Researcher: The target is a ubiquitin-like domain-containing protein from Gymnopilus dilepis, and the binder is a nanobody, numbered sequentially along its chain.

Target: MAEENHPPPPPFGSHETFLYEFENRRIIARRERDYAKAISKCREMFPGISQTDPIIFYTHELFCCHGQPAEISEEIWDEALSTIQSVRISVHRHLSEVDLITPEIFSHAGDRVLIRPEFFMDGSKCDMHVYMTPATKLQKLAKFMASTMKIDEGGLLLAHRGQVLDLNKSILANGLPSGSLVQCVHLQGASGVGNVDSEGTSPPQSTQ

Starting nanobody: EVQLVESGGGLVQAGGSLRLSCVASGIPITDQPLAWYRQPPGNERDWVATIVLTSTKYADSVKGRFTVSRDNAKNTLYLQMNSLEPEDTATYYCWDYFLDIWGQGTLVTVSS

Folding the sequences together gives this model.
């Protein structure tokens, strides 16, 4: 049995399948909330891992990672599994500074996420398929969607599975996995709004 | 591994035309907000044009002369530049708004 005193998992974020990645192999299997059993499961799934090697789980999917890989400690394993969809496995407990900054360790699949903003146009629901960096603040998406919908940004909420998202947080920090459907909700059904302000249709002001 | 690669730059006489291409790899660009910027020699990057879905917007200095377009099947962004002037001399960059990535640039030189 898992932890006796843990509350039942919330309906949001409960997923039966999970991605385990070691070197160039990616295996989809069931989530294993017991850390010790997860270790044993990984040794079975990846027979190239020596019995004397440690198994260390890394993620970039928690908001506190800020888009950088971080080791998941045993202490928070069960809690992390409620949020993340995958782990990368390493057999090296202490990465050197070079290993931490060397991009070869991390796949490009983690450098972008697919977000599907859902919105109304001409009385019908539509969605878009946009690719964003996980570290991007959702305000950037909100500005874009307000311009697309020709509404004031202040009247736009973004939601996922019924939860209002924090525009000052990144995609990753809001817990949005790749493929997430994000509802674009216009507050108070903007009456008589003409042209949206130029901020919504202006070129980006970011500089190099 | 998402990349943007510009091409089509070169030397052209004033009054001439040139078409720049920006080929994207790693993602489809269909719904990505994309833009062209240019950097004149010794100056900062200036916005040129933006395309979002079917909507386009242009800097005042290029309106009526430049046209941005997209071919989703080729995953390519284009900039058609007509009636070129020496002041259009710059390195031209394509840019993806959501990913905040730039191409390496393609140099356009307009001789008087």
């Amino acid at each position: 049995m898992a932890e006796e005193n843990h509350p039942p998992p919330p309906p949001f974020g409960s997923h039966e399948t999970f991605l385990y990645e070691f070197e160039n192999r990616r295996i989809i299997a069931r989530r294993e909330r017991d850390y010790a059993k997860a270790i044993s499961k990984c040794r079975e799934m990846f027979p190239g891992i020596s019995q004397t090697d440690p198994i260390i789980f890394y993620t970039h999917e928690l908001f506190c990672c800020h888009g950088q890989p971080a080791e998941i400690s045993e202490e928070i394993w069960d809690e992390a599994l409620s949020t993340i969809q995958s782990v990368r496995i390493s057999v090296h407990r202490h990465l050197s500074e070079v290993d931490l900054i060397t991009p070869e360790i991390f796949s490009h699949a983690g450098d972008r996420v697919l977000i599907r903003p859902e919105f109304f146009m001409d009385g019908s629901k539509c969605d878009m398929h946009v690719y964003m960096t996980p570290a991007t603040k959702l305000q950037k998406l909100a500005k874009f969607m307000a311009s697309t919908m020709k509404i004031d940004e202040g009247g736009l909420l973004l939601a996922h599975r019924g939860q209002v998202l924090d525009l000052n947080k990144s995609i990753l920090a809001n817990g949005l996995p790749s493929g997430s459907l994000v509802q674009c909700v216009h507050l108070q059904g903007a009456s008589g709004v003409g042209n949206v302000d130029s901020e919504g249709t202006s070129p980006p002001q970011s500089t190099q | 591994e998402v990349q943007l690669v510009e091409s089509g730059g070169g030397l052209v006489q004033a009054g001439g035309s040139l078409r720049l291409s920006c080929v994207a790899s790693g993602i489809p660009i269909t719904d990505q907000p994309l833009a062209w910027y240019r950097q004149p020699p010794g100056n900062e990057r200036d916005w040129v044009a933006t395309i979002v879905l079917t909507s386009t917007k242009y800097a005042d200095s290029v309106k009526g002369r430049f046209t941005v377009s997209r071919d989703n099947a080729k995953n390519t962004l284009y900039l058609q530049m007509n009636s070129l002037e020496p002041e259009d001399t710059a390195t031209y960059y394509c840019w993806d708004y959501f990913l905040d990535i730039w191409g390496q640039g393609t140099l356009v030189t307009v001789s008087s």

How does it sit?

Modeller: All structures and binding changes here are computed predictions, not laboratory measurements. In CDR3, Phe98 nestles among the target's Val130, Met132, Leu141 and Phe144, while Tyr97 hydrogen-bonds to target Lys140. CDR1 lies along a target strand: Ile27, Pro28 and Gln32 meet Tyr131, and Asp31 bonds to the His129 backbone. The binder's Pro33 and Val52 rest against Phe144.

Researcher: What does T50R+L99A do in the first round?

Modeller: It is expected to help, and becomes the working design. Leu99 in CDR3 lay against target Tyr131 and Met132. The smaller alanine may let the loop approach closer, since its backbone now bonds to Arg112, Tyr131 and Thr133. Position 50 in CDR2 has no steady contact either way, though neither mutation is isolated.

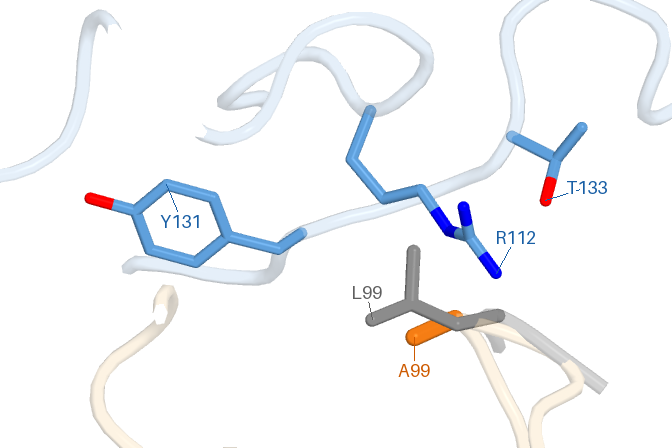
L99A near target Arg112, Tyr131 and Thr133, with the old side chain gray, the new one orange and target residues blue. The close-ups each come from a single predicted structure, whose polar contacts are dashed; a bond that most other predictions lack is treated as absent in the text.

Researcher: And P33G+A99D?

Modeller: That pair is expected to hurt. Asp99 forms a salt bridge with target Arg112, but the pose shifts and alanine's backbone bonds disappear. Glycine also gives up most of proline's contact with Phe144, so the new charge pair may not repay the losses.

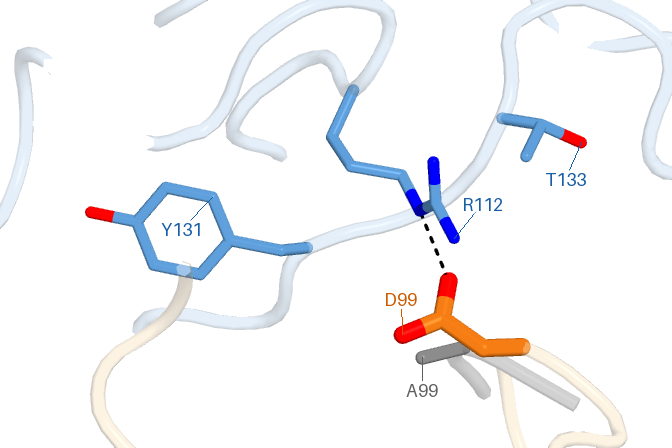
A99D beside target Arg112, Tyr131 and Thr133.

Researcher: What about P28A+L53I+F98Q?

Modeller: It is expected to hurt badly, and no reliable pose emerges. Pro28 touched target Tyr131, and Leu53 touched Met128. Putting polar glutamine into Phe98's largely hydrophobic pocket is a plausible cause, but the mutations cannot be separated.

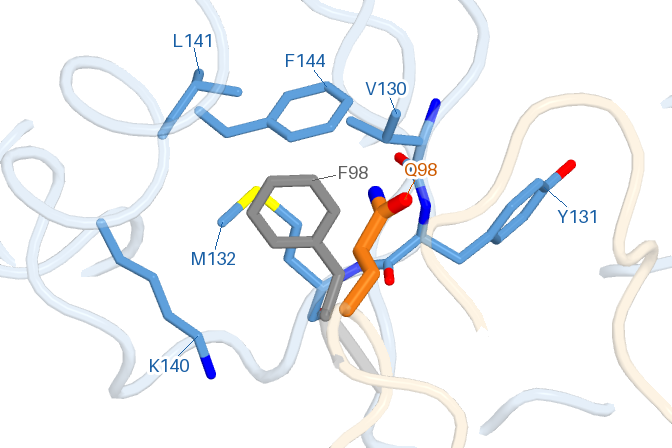
F98Q overlaid on the earlier pose, among target Val130, Met132, Leu141 and Phe144.

Researcher: How does D31S+F98D fare?

Modeller: This too is expected to hurt severely, leaving the binder's placement uncertain. Asp31 met target Met128 and His129, but I suspect position 98 more, because burying a carboxylate among nonpolar side chains is costly.

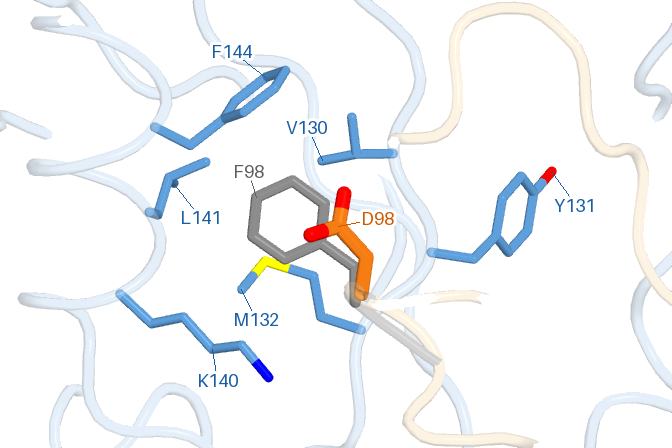
F98D overlaid on the earlier pose, near target Val130, Met132, Leu141 and Phe144.

Researcher: Next is P28F+F98Y+D100G.

Modeller: Expect it to hurt greatly; there is no trustworthy pose. Tyrosine's hydroxyl may not suit the pocket. Alternatively, phenylalanine at 28 could crowd target Tyr131, or glycine could loosen CDR3, where Asp100 only grazed the target.

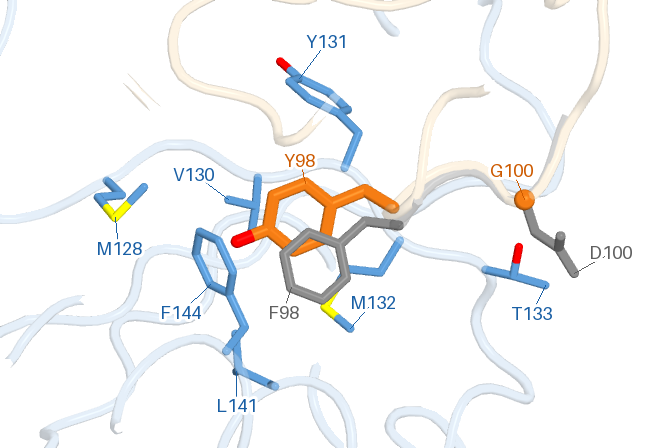
F98Y and D100G overlaid on the earlier pose, with target Val130, Met132, Thr133 and Phe144.

Researcher: And T30S+D31Y, both in CDR1?

Modeller: They are expected to hurt a lot. Tyr31 lies against target Met128 and His129 but loses aspartate's bond to the His129 backbone, and the pose moves. Position 30 has no steady contact before or after, so the ring's bulk is the likelier problem.

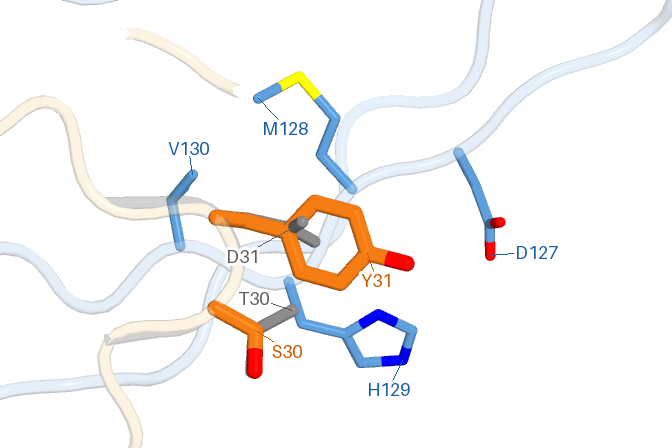
D31Y and T30S near target Met128, His129 and Val130.

Researcher: What happens with P28E+P33A+R50S?

Modeller: The combination is expected to hurt substantially. Glu28 still meets target Tyr131, and Ser50 has no steady partner, but Ala33 scarcely reaches Phe144. Binder Phe98 also loses its backbone bond to Thr133. Removing both prolines may leave CDR1 less well shaped.

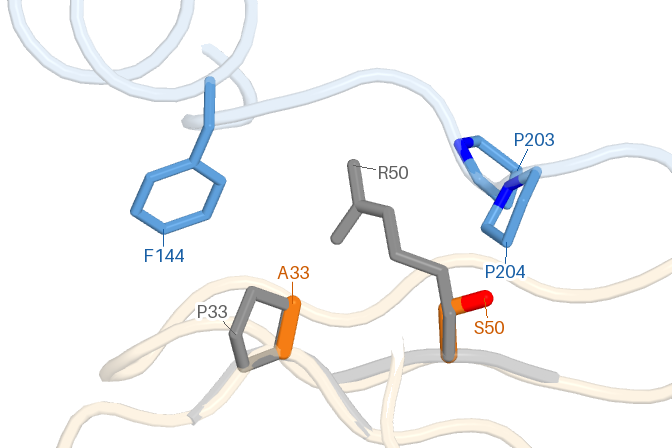
R50S and P33A with target Phe144, Pro203 and Pro204.

Researcher: How about Q32R+Y97W?

Modeller: It is expected to hurt heavily, with no dependable pose. Gln32 bonded to the target's Tyr131 backbone, and Tyr97 lay against Lys140. Both replacements are larger and may not fit beside the pocket.

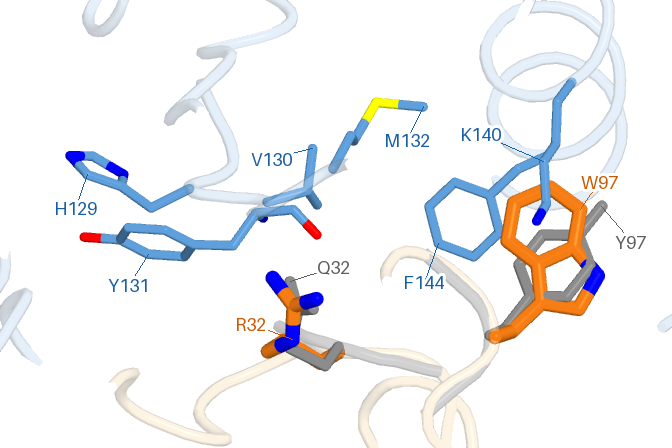
Y97W and Q32R overlaid on the earlier pose, near target Tyr131, Lys140 and Phe144.

Researcher: And D31E+Y97M?

Modeller: That is expected to hurt. Glu31 keeps the bond to the target's His129 backbone and also bonds to its side chain, while Met97 retains Lys140 and reaches Phe144. The pose shifts, but these contacts don't explain the decline.

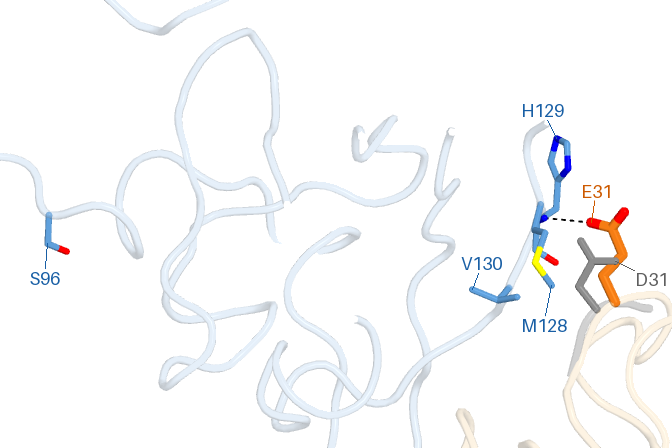
D31E beside target Ser96, Met128 and His129.

Researcher: What does D31S+I101F do?

Modeller: Expect this round to hurt as well. Ser31 preserves the bond to target His129 but loses Met128, and the pose changes. In CDR3, Phe101 only brushes Arg112, as isoleucine did, so its extra bulk seems to buy nothing.

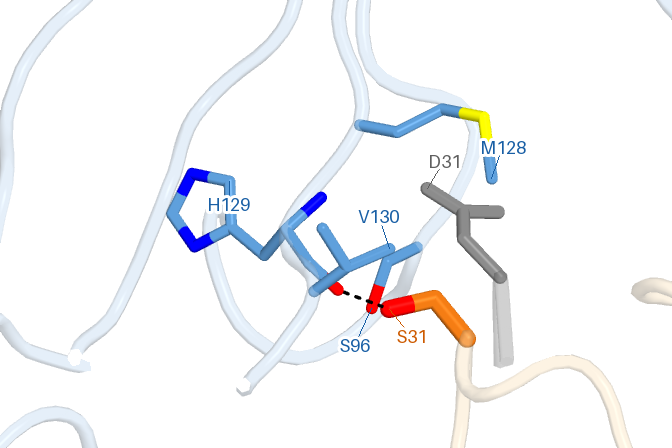
D31S beside target Ser96, Met128 and His129.

Researcher: Then P28V+F98M?

Modeller: It is expected to make little difference, so the working design stays. Val28 keeps target Tyr131, and Met98 touches the same pocket residues as phenylalanine, though the pose shifts and the Thr133 backbone bond goes. This suggests the pocket needs hydrophobic bulk more than an aromatic ring.

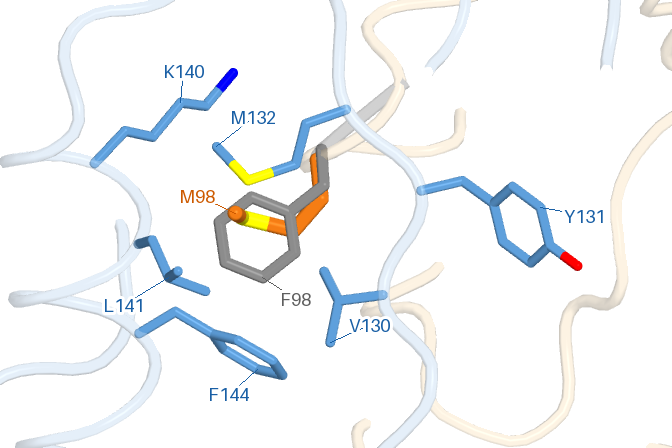
F98M among target Val130, Met132, Leu141 and Phe144.

Researcher: What about I27W+A99D?

Modeller: These mutations are expected to hurt. Trp27 adds target Arg112 to its Tyr131 contact, and Asp99 again forms the salt bridge. As before, the pose shifts and backbone bonding from 99 to Tyr131 and from 98 to Thr133 is lost. Aspartate may fit poorly here despite the attractive charge.

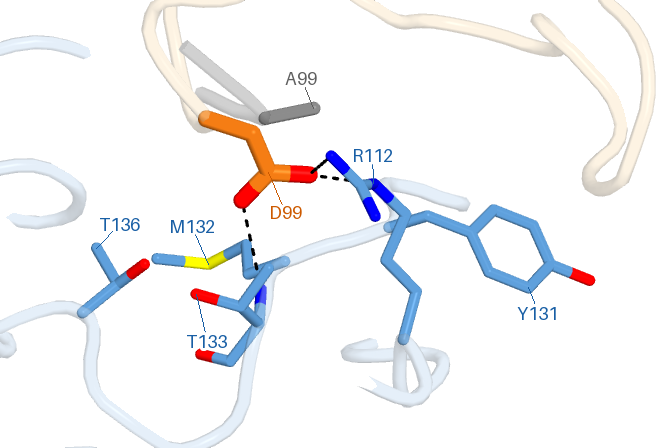
A99D near target Arg112, Tyr131 and Thr133.

Researcher: How does D31G+V52T+A99L fare?

Modeller: It is expected to help, and is the new working design. Leu99 returns to target Tyr131 and Met132, giving up alanine's backbone bonds, and Thr52 keeps Phe144. Gly31 loses the His129 bond and only skims the surface. That may let the binder resettle, as Leu53 now reaches target Leu95, but no mutation can take the credit alone.

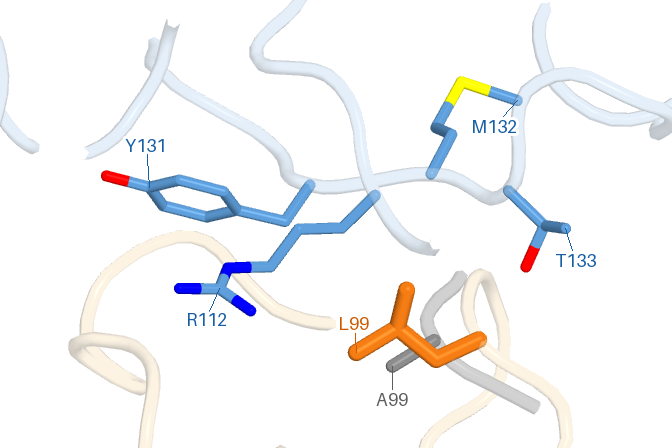
A99L beside target Arg112, Tyr131 and Met132.

Researcher: And P33T+R50A?

Modeller: That is expected to hurt sharply, and the pose becomes unreliable. In the working design, Arg50 now hydrogen-bonds to target Thr201, which alanine's side chain cannot do. Pro33 rested on Phe144, so either loss could matter.

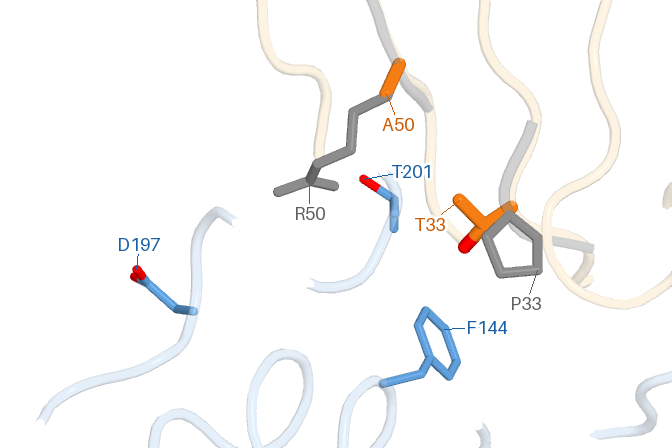
R50A and P33T overlaid on the earlier pose, with target Phe144, Asp197 and Thr201.

Researcher: What comes of T30E+L99Y?

Modeller: The pair is expected to help, and is carried forward. Thr30 only touched target Ser96; Glu30 also bonds to the backbone of Glu97 and Val98, despite Glu97's like charge nearby. Tyr99 keeps leucine's contacts, adds Thr133, and bonds to the backbone of Asp111 and Met132. Both seem to benefit from reaching backbone groups, which offer hydrogen bonds whatever the neighboring side chains are.

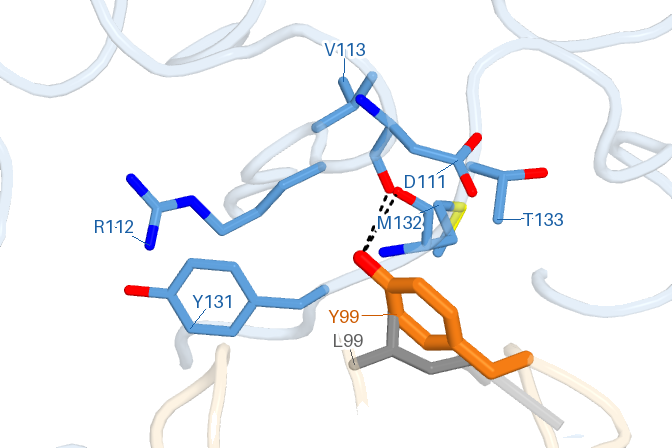
L99Y with target Asp111, Tyr131, Met132 and Thr133.

Researcher: How about I27H+Q32K?

Modeller: It is expected to hurt considerably, with no credible pose. Ile27 lay against target Arg112 and Tyr131, and histidine is more polar. Lysine replaces the neutral amide that met the Tyr131 backbone, so, as with arginine earlier, a positive charge at 32 may be unwelcome.

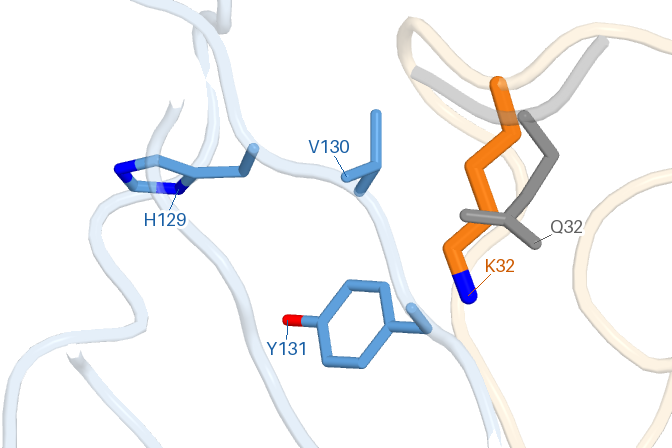
Q32K overlaid on the earlier pose, beside target His129, Val130 and Tyr131.

Researcher: And P28T+E30S+T52W?

Modeller: This round is expected to hurt. Trp52 spreads from target Phe144 onto Lys143 and Ser147, but Thr28 largely loses proline's hold on Leu100 and Tyr131. Ser30 drops the Val98 bond, and binder Tyr99 its Met132 bond. Those losses seem to outweigh the added surface.

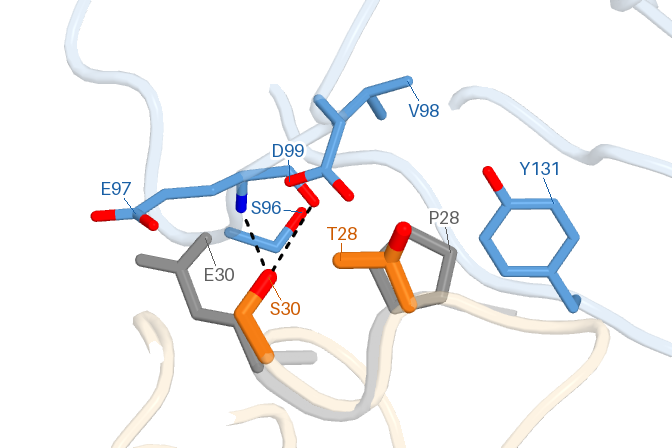
E30S and P28T near target Ser96, Glu97, Val98 and Tyr131.

Researcher: Which design comes out best overall?

Modeller: The one carrying T30E+D31G+T50R+V52T+L99Y. It is predicted to bind far better than the start, with a confidently modelled interface.

Final nanobody: EVQLVESGGGLVQAGGSLRLSCVASGIPIEGQPLAWYRQPPGNERDWVARITLTSTKYADSVKGRFTVSRDNAKNTLYLQMNSLEPEDTATYYCWDYFYDIWGQGTLVTVSS

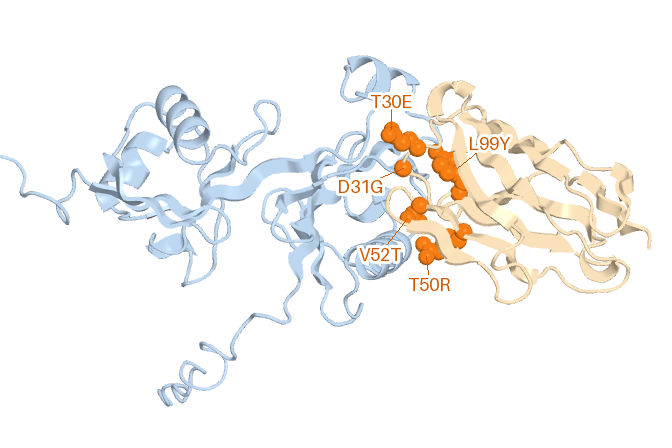
The final complex, with the target pale blue, the binder pale orange and side chains that differ from the start as orange spheres.

Researcher: So what does this target want from a binder?

Modeller: The predictions favor a large hydrophobic residue at binder position 98, phenylalanine or methionine, in the pocket of Val130, Met132, Leu141 and Phe144. Around it, they favor Tyr97 against target Lys140, Pro33 on Phe144, and Gln32 with nonpolar residues at 27 and 28 against Tyr131. At the edges, Glu30 and Tyr99 bond to target backbone, alongside a tiny Gly31, with Arg50 retained and a modest side chain at 52.

They disfavor polar or charged residues at 98, positive charge at 32, bulk at 31, aspartate at 99 and replacing Pro33. Since mutations always came in groups, each preference remains an inference.